Engineer: The target is the short subunit dehydrogenase from Pseudomonadota, possibly just one domain of it. Where is the site?

Analyst: It spans a target strand, V85 to N88, the loops beside it, and helical residues including I17, I21, R24 and D28. All structures and binding outcomes here are computed, not measured.

Engineer: The target sequence is MSINGKVVLVTGAGQGIGRGIALRLARDGADIALVDLNDDKIKLVAEEVKALGRRAITIKADISVREEVFAAVNEAEKQLGGFDVIVNNAGISQTKNLLSVTSRK

The starting design, a 73-residue minibinder, is MITINIYYKDDDYYIDIKDGDKEYKIYVRKEDDKIYVKILNKNVPEEAIKDLLNLPLEYVLYGIGDGKIILLD

In silico complex, binder last:
């Protein structure tokens, strides 16, 4: 599977592993939805993704809060048209909220 | 759609990858300039391992850091 032209949502995307994954995916041609509690950090990553020629959106969300996950996924789908890959770089309870929302699709 | 869940403490990483009905459980440990990778599933065909290591696992390993990838049996 080629990642070129795909849409990927990455949580914990403002730093560390999540940031690294997001930037490599963008380098290989993916558009990225960047989700993190730290809005300032994902805005910086979004500028790096855009500098690579890809679309990026930022969504500040606490993934441990179900309503925030729901809103974040809906906003990302609205702006980027849905997801081919979801990278959940977060705790186990945050994973359950994200999977619960995306499984309705 | 592919879902990748990353759980970690220090340099130990546990990665669940779901692709439709396929599910892979992977253990990763980074030590210095090496990244040890063990696929925890039983009886995984060699072709599936190659596909997994190229995509989507490659992107996770890149995020973990620089290092020579060493596949454990």
């Amino acid at each position: 599977m080629s990642i070129n032209g795909k849409v990927v949502l990455v949580t914990g995307a403002g730093q560390g592993i999540g940031r690294g994954i997001a930037l490599r995916l963008a380098r290989d041609g993916a558009d990225i939805a960047l989700v993190d509690l730290n809005d300032d950090k994902i805005k910086l990553v979004a500028e790096e993704v855009k500098a690579l020629g890809r679309r990026a959106i930022t969504i500040k969300a606490d993934i441990s809060v179900r309503e925030e996950v729901f809103a974040a996924v809906n906003e990302a789908e609205k702006q980027l048209g849905g997801f081919d890959v979801i990278v959940n770089n977060a705790g186990i309870s945050q994973t359950k909220n994200l999977l619960s929302v995306t499984s309705r699709k | 759609m592919i879902t990748i869940n990353i759980y970690y403490k220090d340099d130990d990483y546990y990665i669940d990858i779901k692709d439709g009905d396929k599910e892979y459980k992977i253990y990763v440990r980074k030590e210095d300039d090496k990244i040890y990778v063990k696929i925890l599933n039983k009886n995984v065909p060699e072709e599936a391992i190659k596909d997994l290591l190229n995509l989507p696992l490659e992107y996770v390993l890149y995020g973990i850091g620089d290092g020579k990838i060493i596949l454990l049996d």

What happens with E58D and Y59W in the binder's second helix?

Analyst: Predicted affinity is about unchanged, so the starting design remains the running best. The shorter D58 keeps the salt bridge to target R24. W59 loses tyrosine's hydrogen bond to target D28 but reaches target M1 and V85, perhaps trading polar contact for nonpolar.

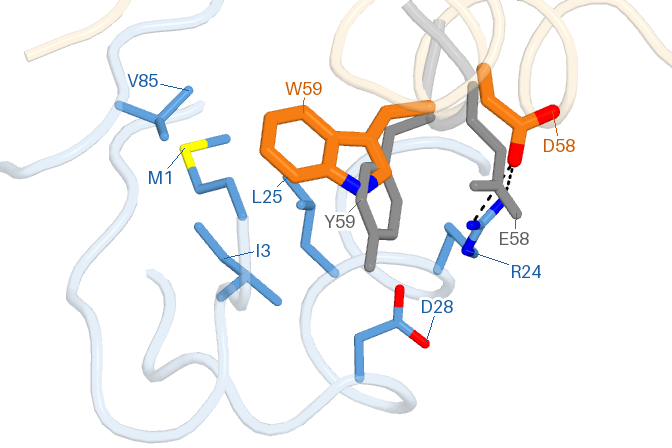
Binder changes Y59W and E58D near target R24, D28 and V85, with old side chains gray, new ones orange and target residues blue. In every panel, a dashed line is a polar contact in that particular model; some don't hold up in repeat predictions, and the text doesn't count them.

Engineer: What about M1Y at the binder's tip, with I6Q in its first strand?

Analyst: Predicted affinity falls sharply. Y1 adds contact with target F83 and K105, and Q6 keeps its backbone bond to target N88 while hydrogen-bonding to N89. However, binder N5 and Y7 lose target T95 and I92, so the strand may sit less well.

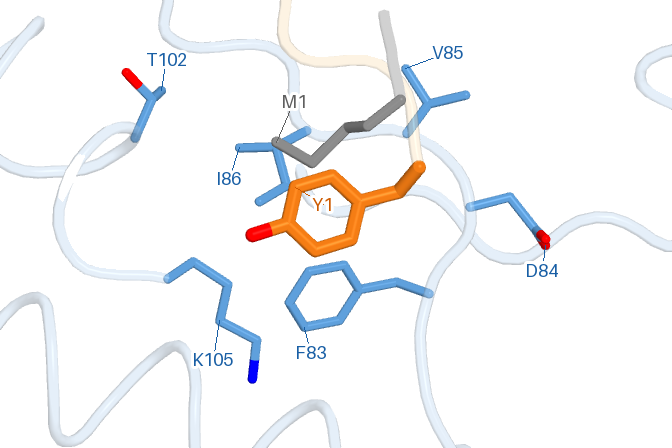
Binder M1Y beside target F83, D84, I86 and K105.

Engineer: And I6F with Y7K, both in that strand?

Analyst: There is a large decrease in predicted affinity. F6 keeps the backbone bond and gains target I17, I21 and N89, while K7 lies against target I92 as tyrosine did. The contacts don't explain the loss.

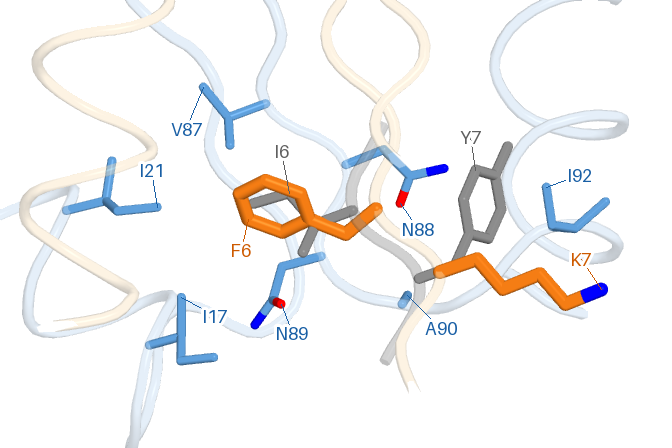
Binder I6F and Y7K among target I17, I21, N89 and I92.

Engineer: How does a mutant with N5T, Y13F and Y59T fare?

Analyst: Predicted affinity holds roughly level. T5, in the first strand, adds a hydrogen bond to target N88, and F13, in the second, still meets target I17. The small T59 loses target I3 but retains a hydrogen bond to D28, suggesting that a ring is not essential there.

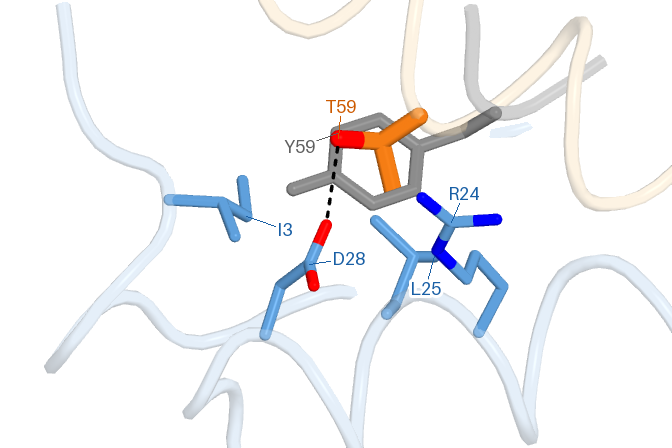
Binder Y59T facing target I3, R24, L25 and D28.

Engineer: Suppose we make M1E, I4V and I64V.

Analyst: Predicted affinity decreases. Methionine rested on target D84 and I86, whereas E1 only grazes them and brings a negative charge near D84, which may be unfavorable. V4 preserves the backbone bonds to target I86 and N88, and V64, like isoleucine, just brushes target I17. No single change is isolated.

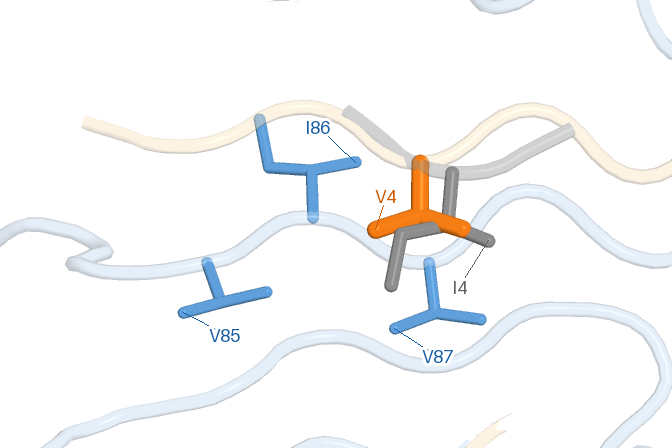
Binder I4V alongside target V85, I86 and V87.

Engineer: What does Y8D do together with Y13F?

Analyst: Predicted affinity stays about the same. At the first strand's far end, D8 gives up tyrosine's contact with target I17, while F13 maintains its own. Binder P56 gains target V85 and binder N54 gains a backbone bond to target M1, which might compensate.

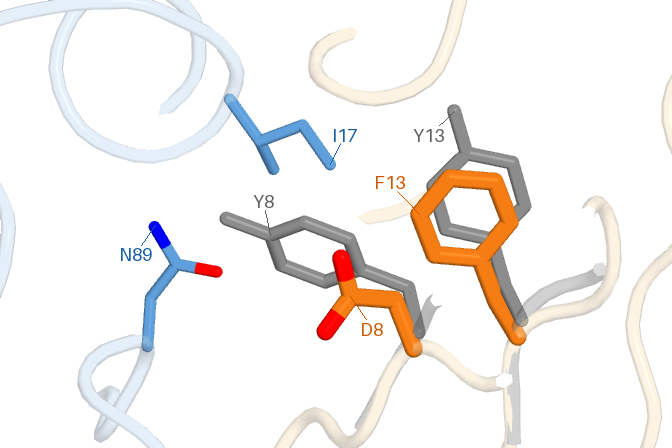
Binder Y13F and Y8D near target I17 and N89.

Engineer: And Y13F with D16K and I17V, all in the binder's second strand?

Analyst: Predicted affinity rises, making this mutant the running best. F13 still touches target I17, and binder positions 16 and 17 have no stable target contact before or after. The pose shifts, bringing binder I6 and Y8 to target N89 and binder M1 to target F83, while binder I4 and N5 lose target V87 and T95. Earlier mutants with Y13F were neutral, so the other changes may matter, perhaps through the binder's fold.

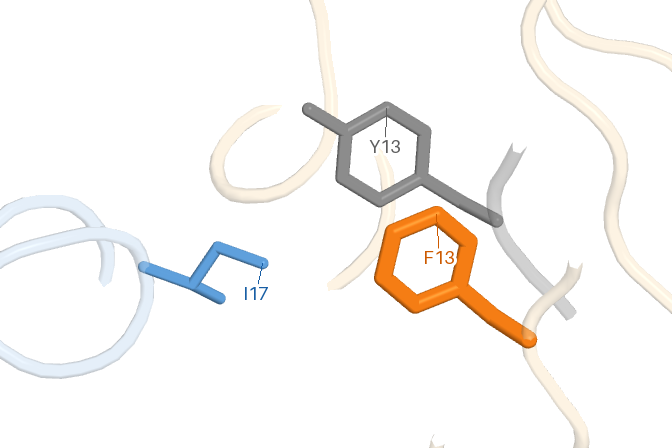
Binder Y13F next to target I17.

Engineer: Building on that, what about K34E and Y62R?

Analyst: Predicted affinity increases, and both changes join the running best. Position 34, in the fourth strand, stays clear of the target. In the second helix, R62 lies against target R24 with a backbone hydrogen bond, as tyrosine did. Arginines can stack despite their like charges, but these contacts don't explain the gain. Elsewhere, binder Y7 picks up target I92.

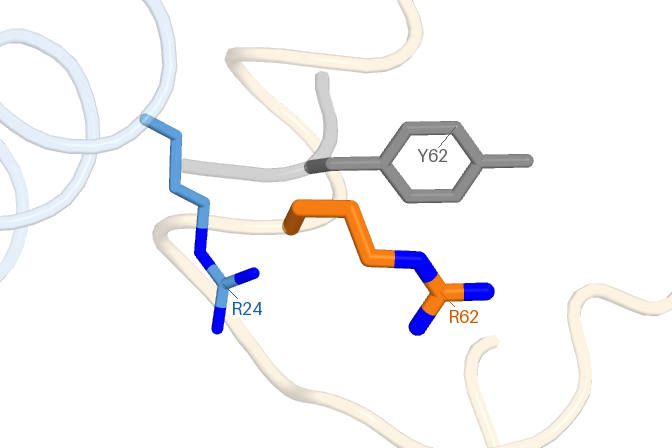
Binder Y62R against target R24.

Engineer: What if M1Y is paired with G63W?

Analyst: Predicted affinity falls a long way. Y1 adds target D84 to its neighbors. In the second helix, G63 hardly touched the target, while W63 presses on target G16, I17, G20 and I21. Binder F13 loses target I17 and Y8 loses its hydrogen bond to target N89, so the big ring may be wedging the surfaces apart. Y1 could also contribute.

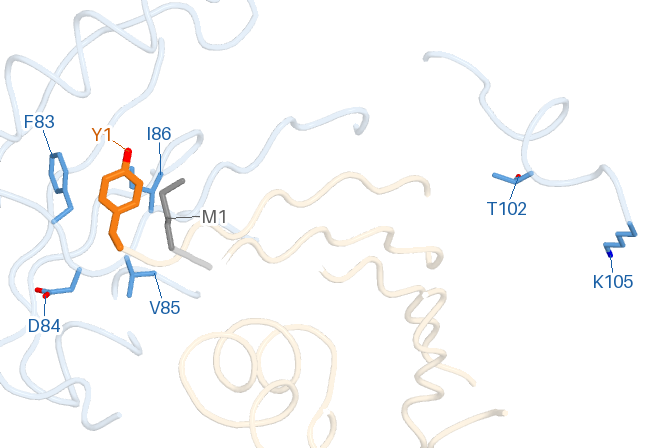
Binder M1Y near target F83, D84 and I86.

Engineer: How about V44I in a loop and E58I in the second helix?

Analyst: This pair raises predicted affinity and is carried into the running best. Neither position holds a steady target contact before or after, since E58 had already lost its starting salt bridge to target R24. Binder N54 gains a hydrogen bond to the backbone of target M1, so the benefit may be indirect.

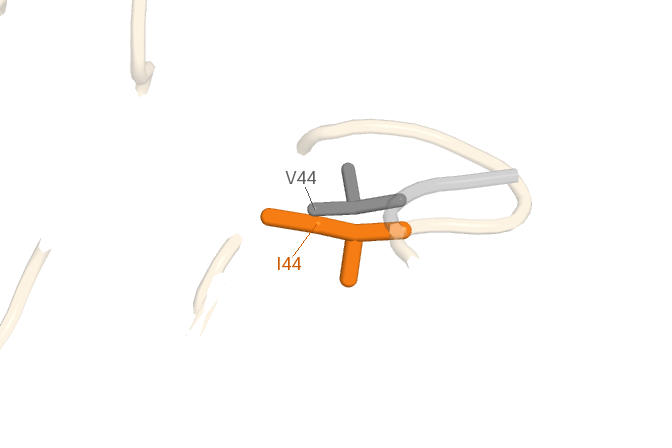
Binder V44I, with no target residue close enough to be drawn.

Engineer: What comes of R62Q with D66K?

Analyst: A steep fall in predicted affinity. Q62 still touches and hydrogen-bonds to target R24. In the following loop, D66 formed a salt bridge with that arginine, and K66 loses contact altogether. Swapping an attractive charge for a repulsive one is a plausible cause, though binder Y59 also loses its hydrogen bond to target D28.

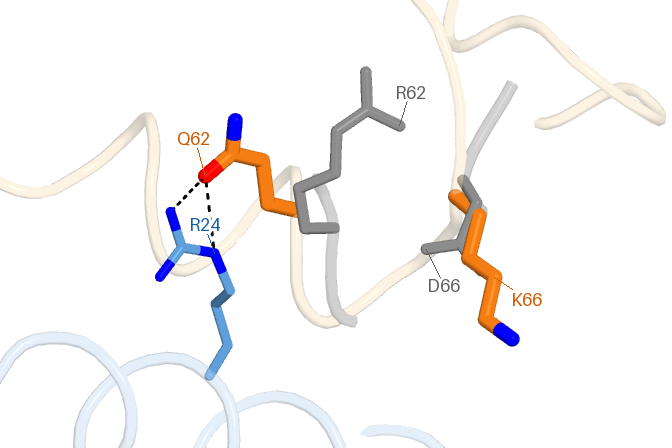
Binder R62Q and D66K around target R24.

Engineer: And I4W with Y59M?

Analyst: Predicted affinity decreases greatly. W4 keeps the strand's backbone bonds and adds target L25, V85 and V87. M59 retains only target R24, losing I3, L25 and D28. Tryptophan and threonine at 59 both kept L25, so thinner coverage there may hurt, as may crowding by W4.

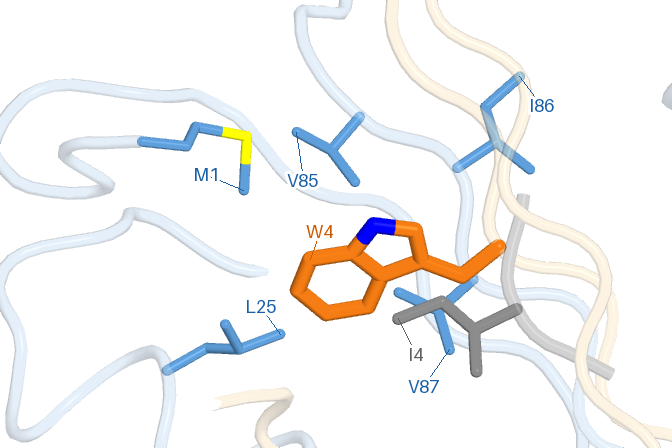
Binder I4W among target L25, V85 and V87.

Engineer: What do Y7V and P56F give?

Analyst: Much lower predicted affinity. The short V7 no longer reaches target I92. Early in the second helix, F56 meets target M1 and V85 as proline did, but nearby binder N54 loses its hydrogen bonds to target M1. Proline's rigid ring may help position that segment.

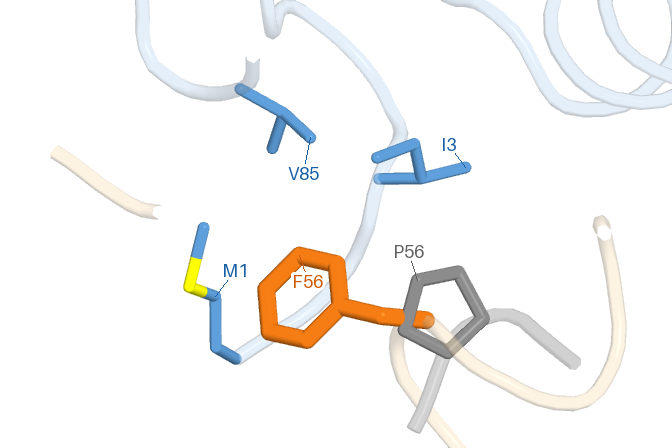
Binder P56F by target M1, I3 and V85.

Engineer: What about two isomer swaps, I2L and I64L?

Analyst: Predicted affinity falls. In the first strand, L2 keeps its backbone bonds to target D84 and I86 and its contact with V85, but loses target M1. L64 still meets target I17. Isoleucine's branching near the backbone suits strands, which may matter at position 2, though the two changes can't be separated.

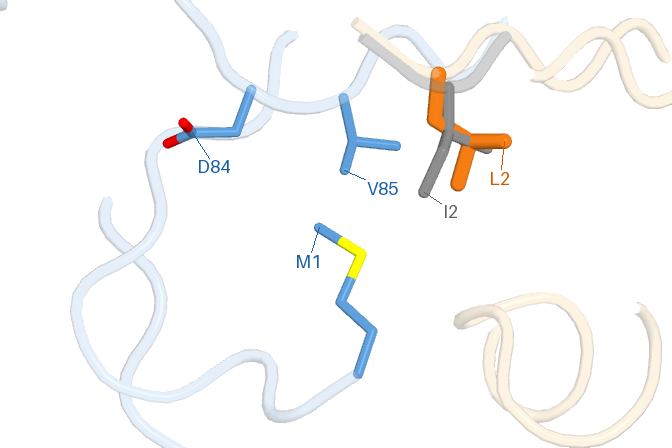
Binder I2L near target M1, D84 and V85.

Engineer: And T3I with P56E?

Analyst: Predicted affinity decreases markedly. Binder I3, in the first strand, makes firmer contact with target L99 than threonine did. E56, however, abandons target M1 and V85, nonpolar partners ill suited to a charge. Binder N54 again loses its bonds to target M1, consistent with a shaping role for proline.

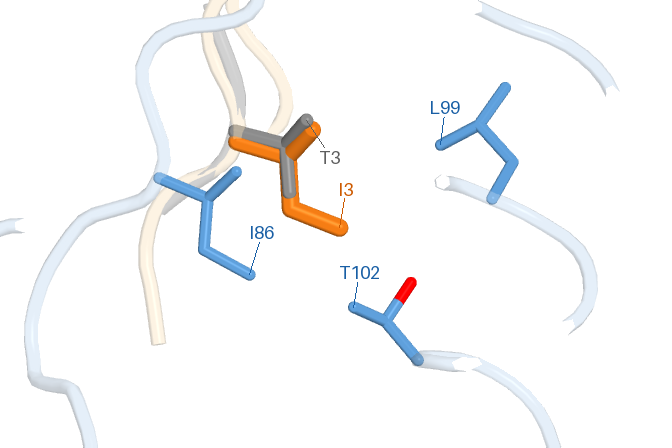
Binder T3I near target I86, L99 and T102.

Engineer: How does the combination of M1R, Y8M and V60A do?

Analyst: Predicted affinity falls substantially. R1 stays on target I86 but trades packing against F83 for a hydrogen bond to its backbone. M8 loses the hydrogen bond to target N89 and only skims I17, while A60, in the second helix, scarcely reaches target I21, which valine covered. The combined loosening probably matters, since losing Y8 was tolerated in an earlier design.

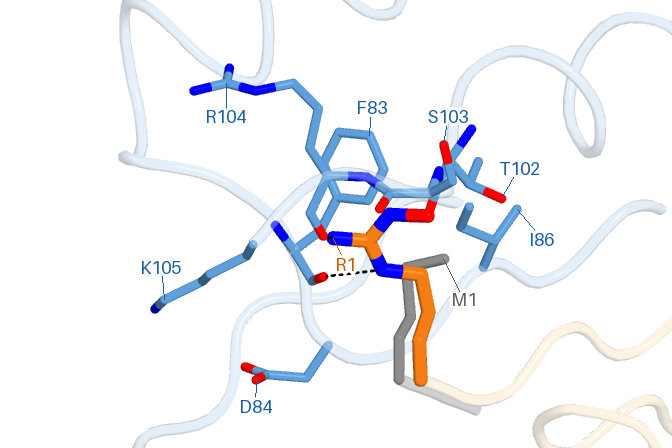
Binder M1R beside target F83, D84 and I86.

Engineer: Which design comes out best overall?

Analyst: The one carrying Y13F, D16K, I17V, K34E, V44I, E58I and Y62R. Its predicted affinity is far above the starting design's, and its modelled interface is confident. Its sequence is MITINIYYKDDDFYIKVKDGDKEYKIYVRKEDDEIYVKILNKNIPEEAIKDLLNLPLIYVLRGIGDGKIILLD

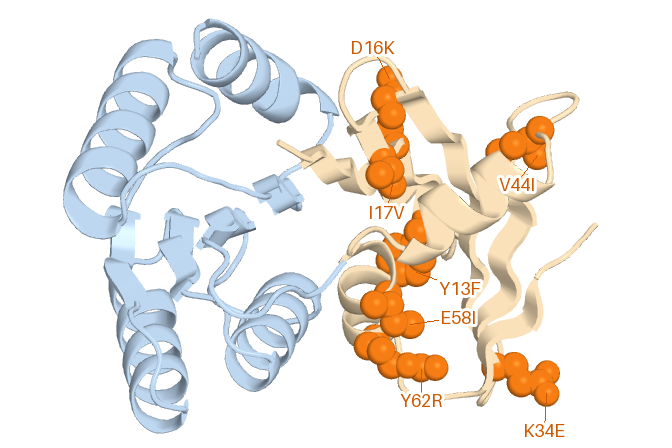
The final complex, with the target pale blue, the binder pale orange and side chains that differ from the start as orange spheres.

Engineer: So what does this target want from a binder?

Analyst: The predictions favor a strand whose backbone pairs with target D84, I86 and N88, through binder I2, I4 and I6. Around it, they favor methionine at 1 against target F83 and I86, tyrosine at 7 against I92, and tyrosine at 8 hydrogen-bonding to N89.

On the helical side, they favor nonpolar F13, V60 and I64 covering target I17 and I21, with P56 and N54 holding target M1. Position 59 seems to need a side chain reaching target L25, with tyrosine also bonding to D28. Target R24 is best met by arginine at 62 and an acid at 66.

The predictions argue against bulky rings at binder positions 1, 4, 6 and 63, a positive charge at 66, and replacing P56, though all these changes came with others. More contact is often no better, and every favored mutant includes changes away from the interface, so those positions deserve attention too.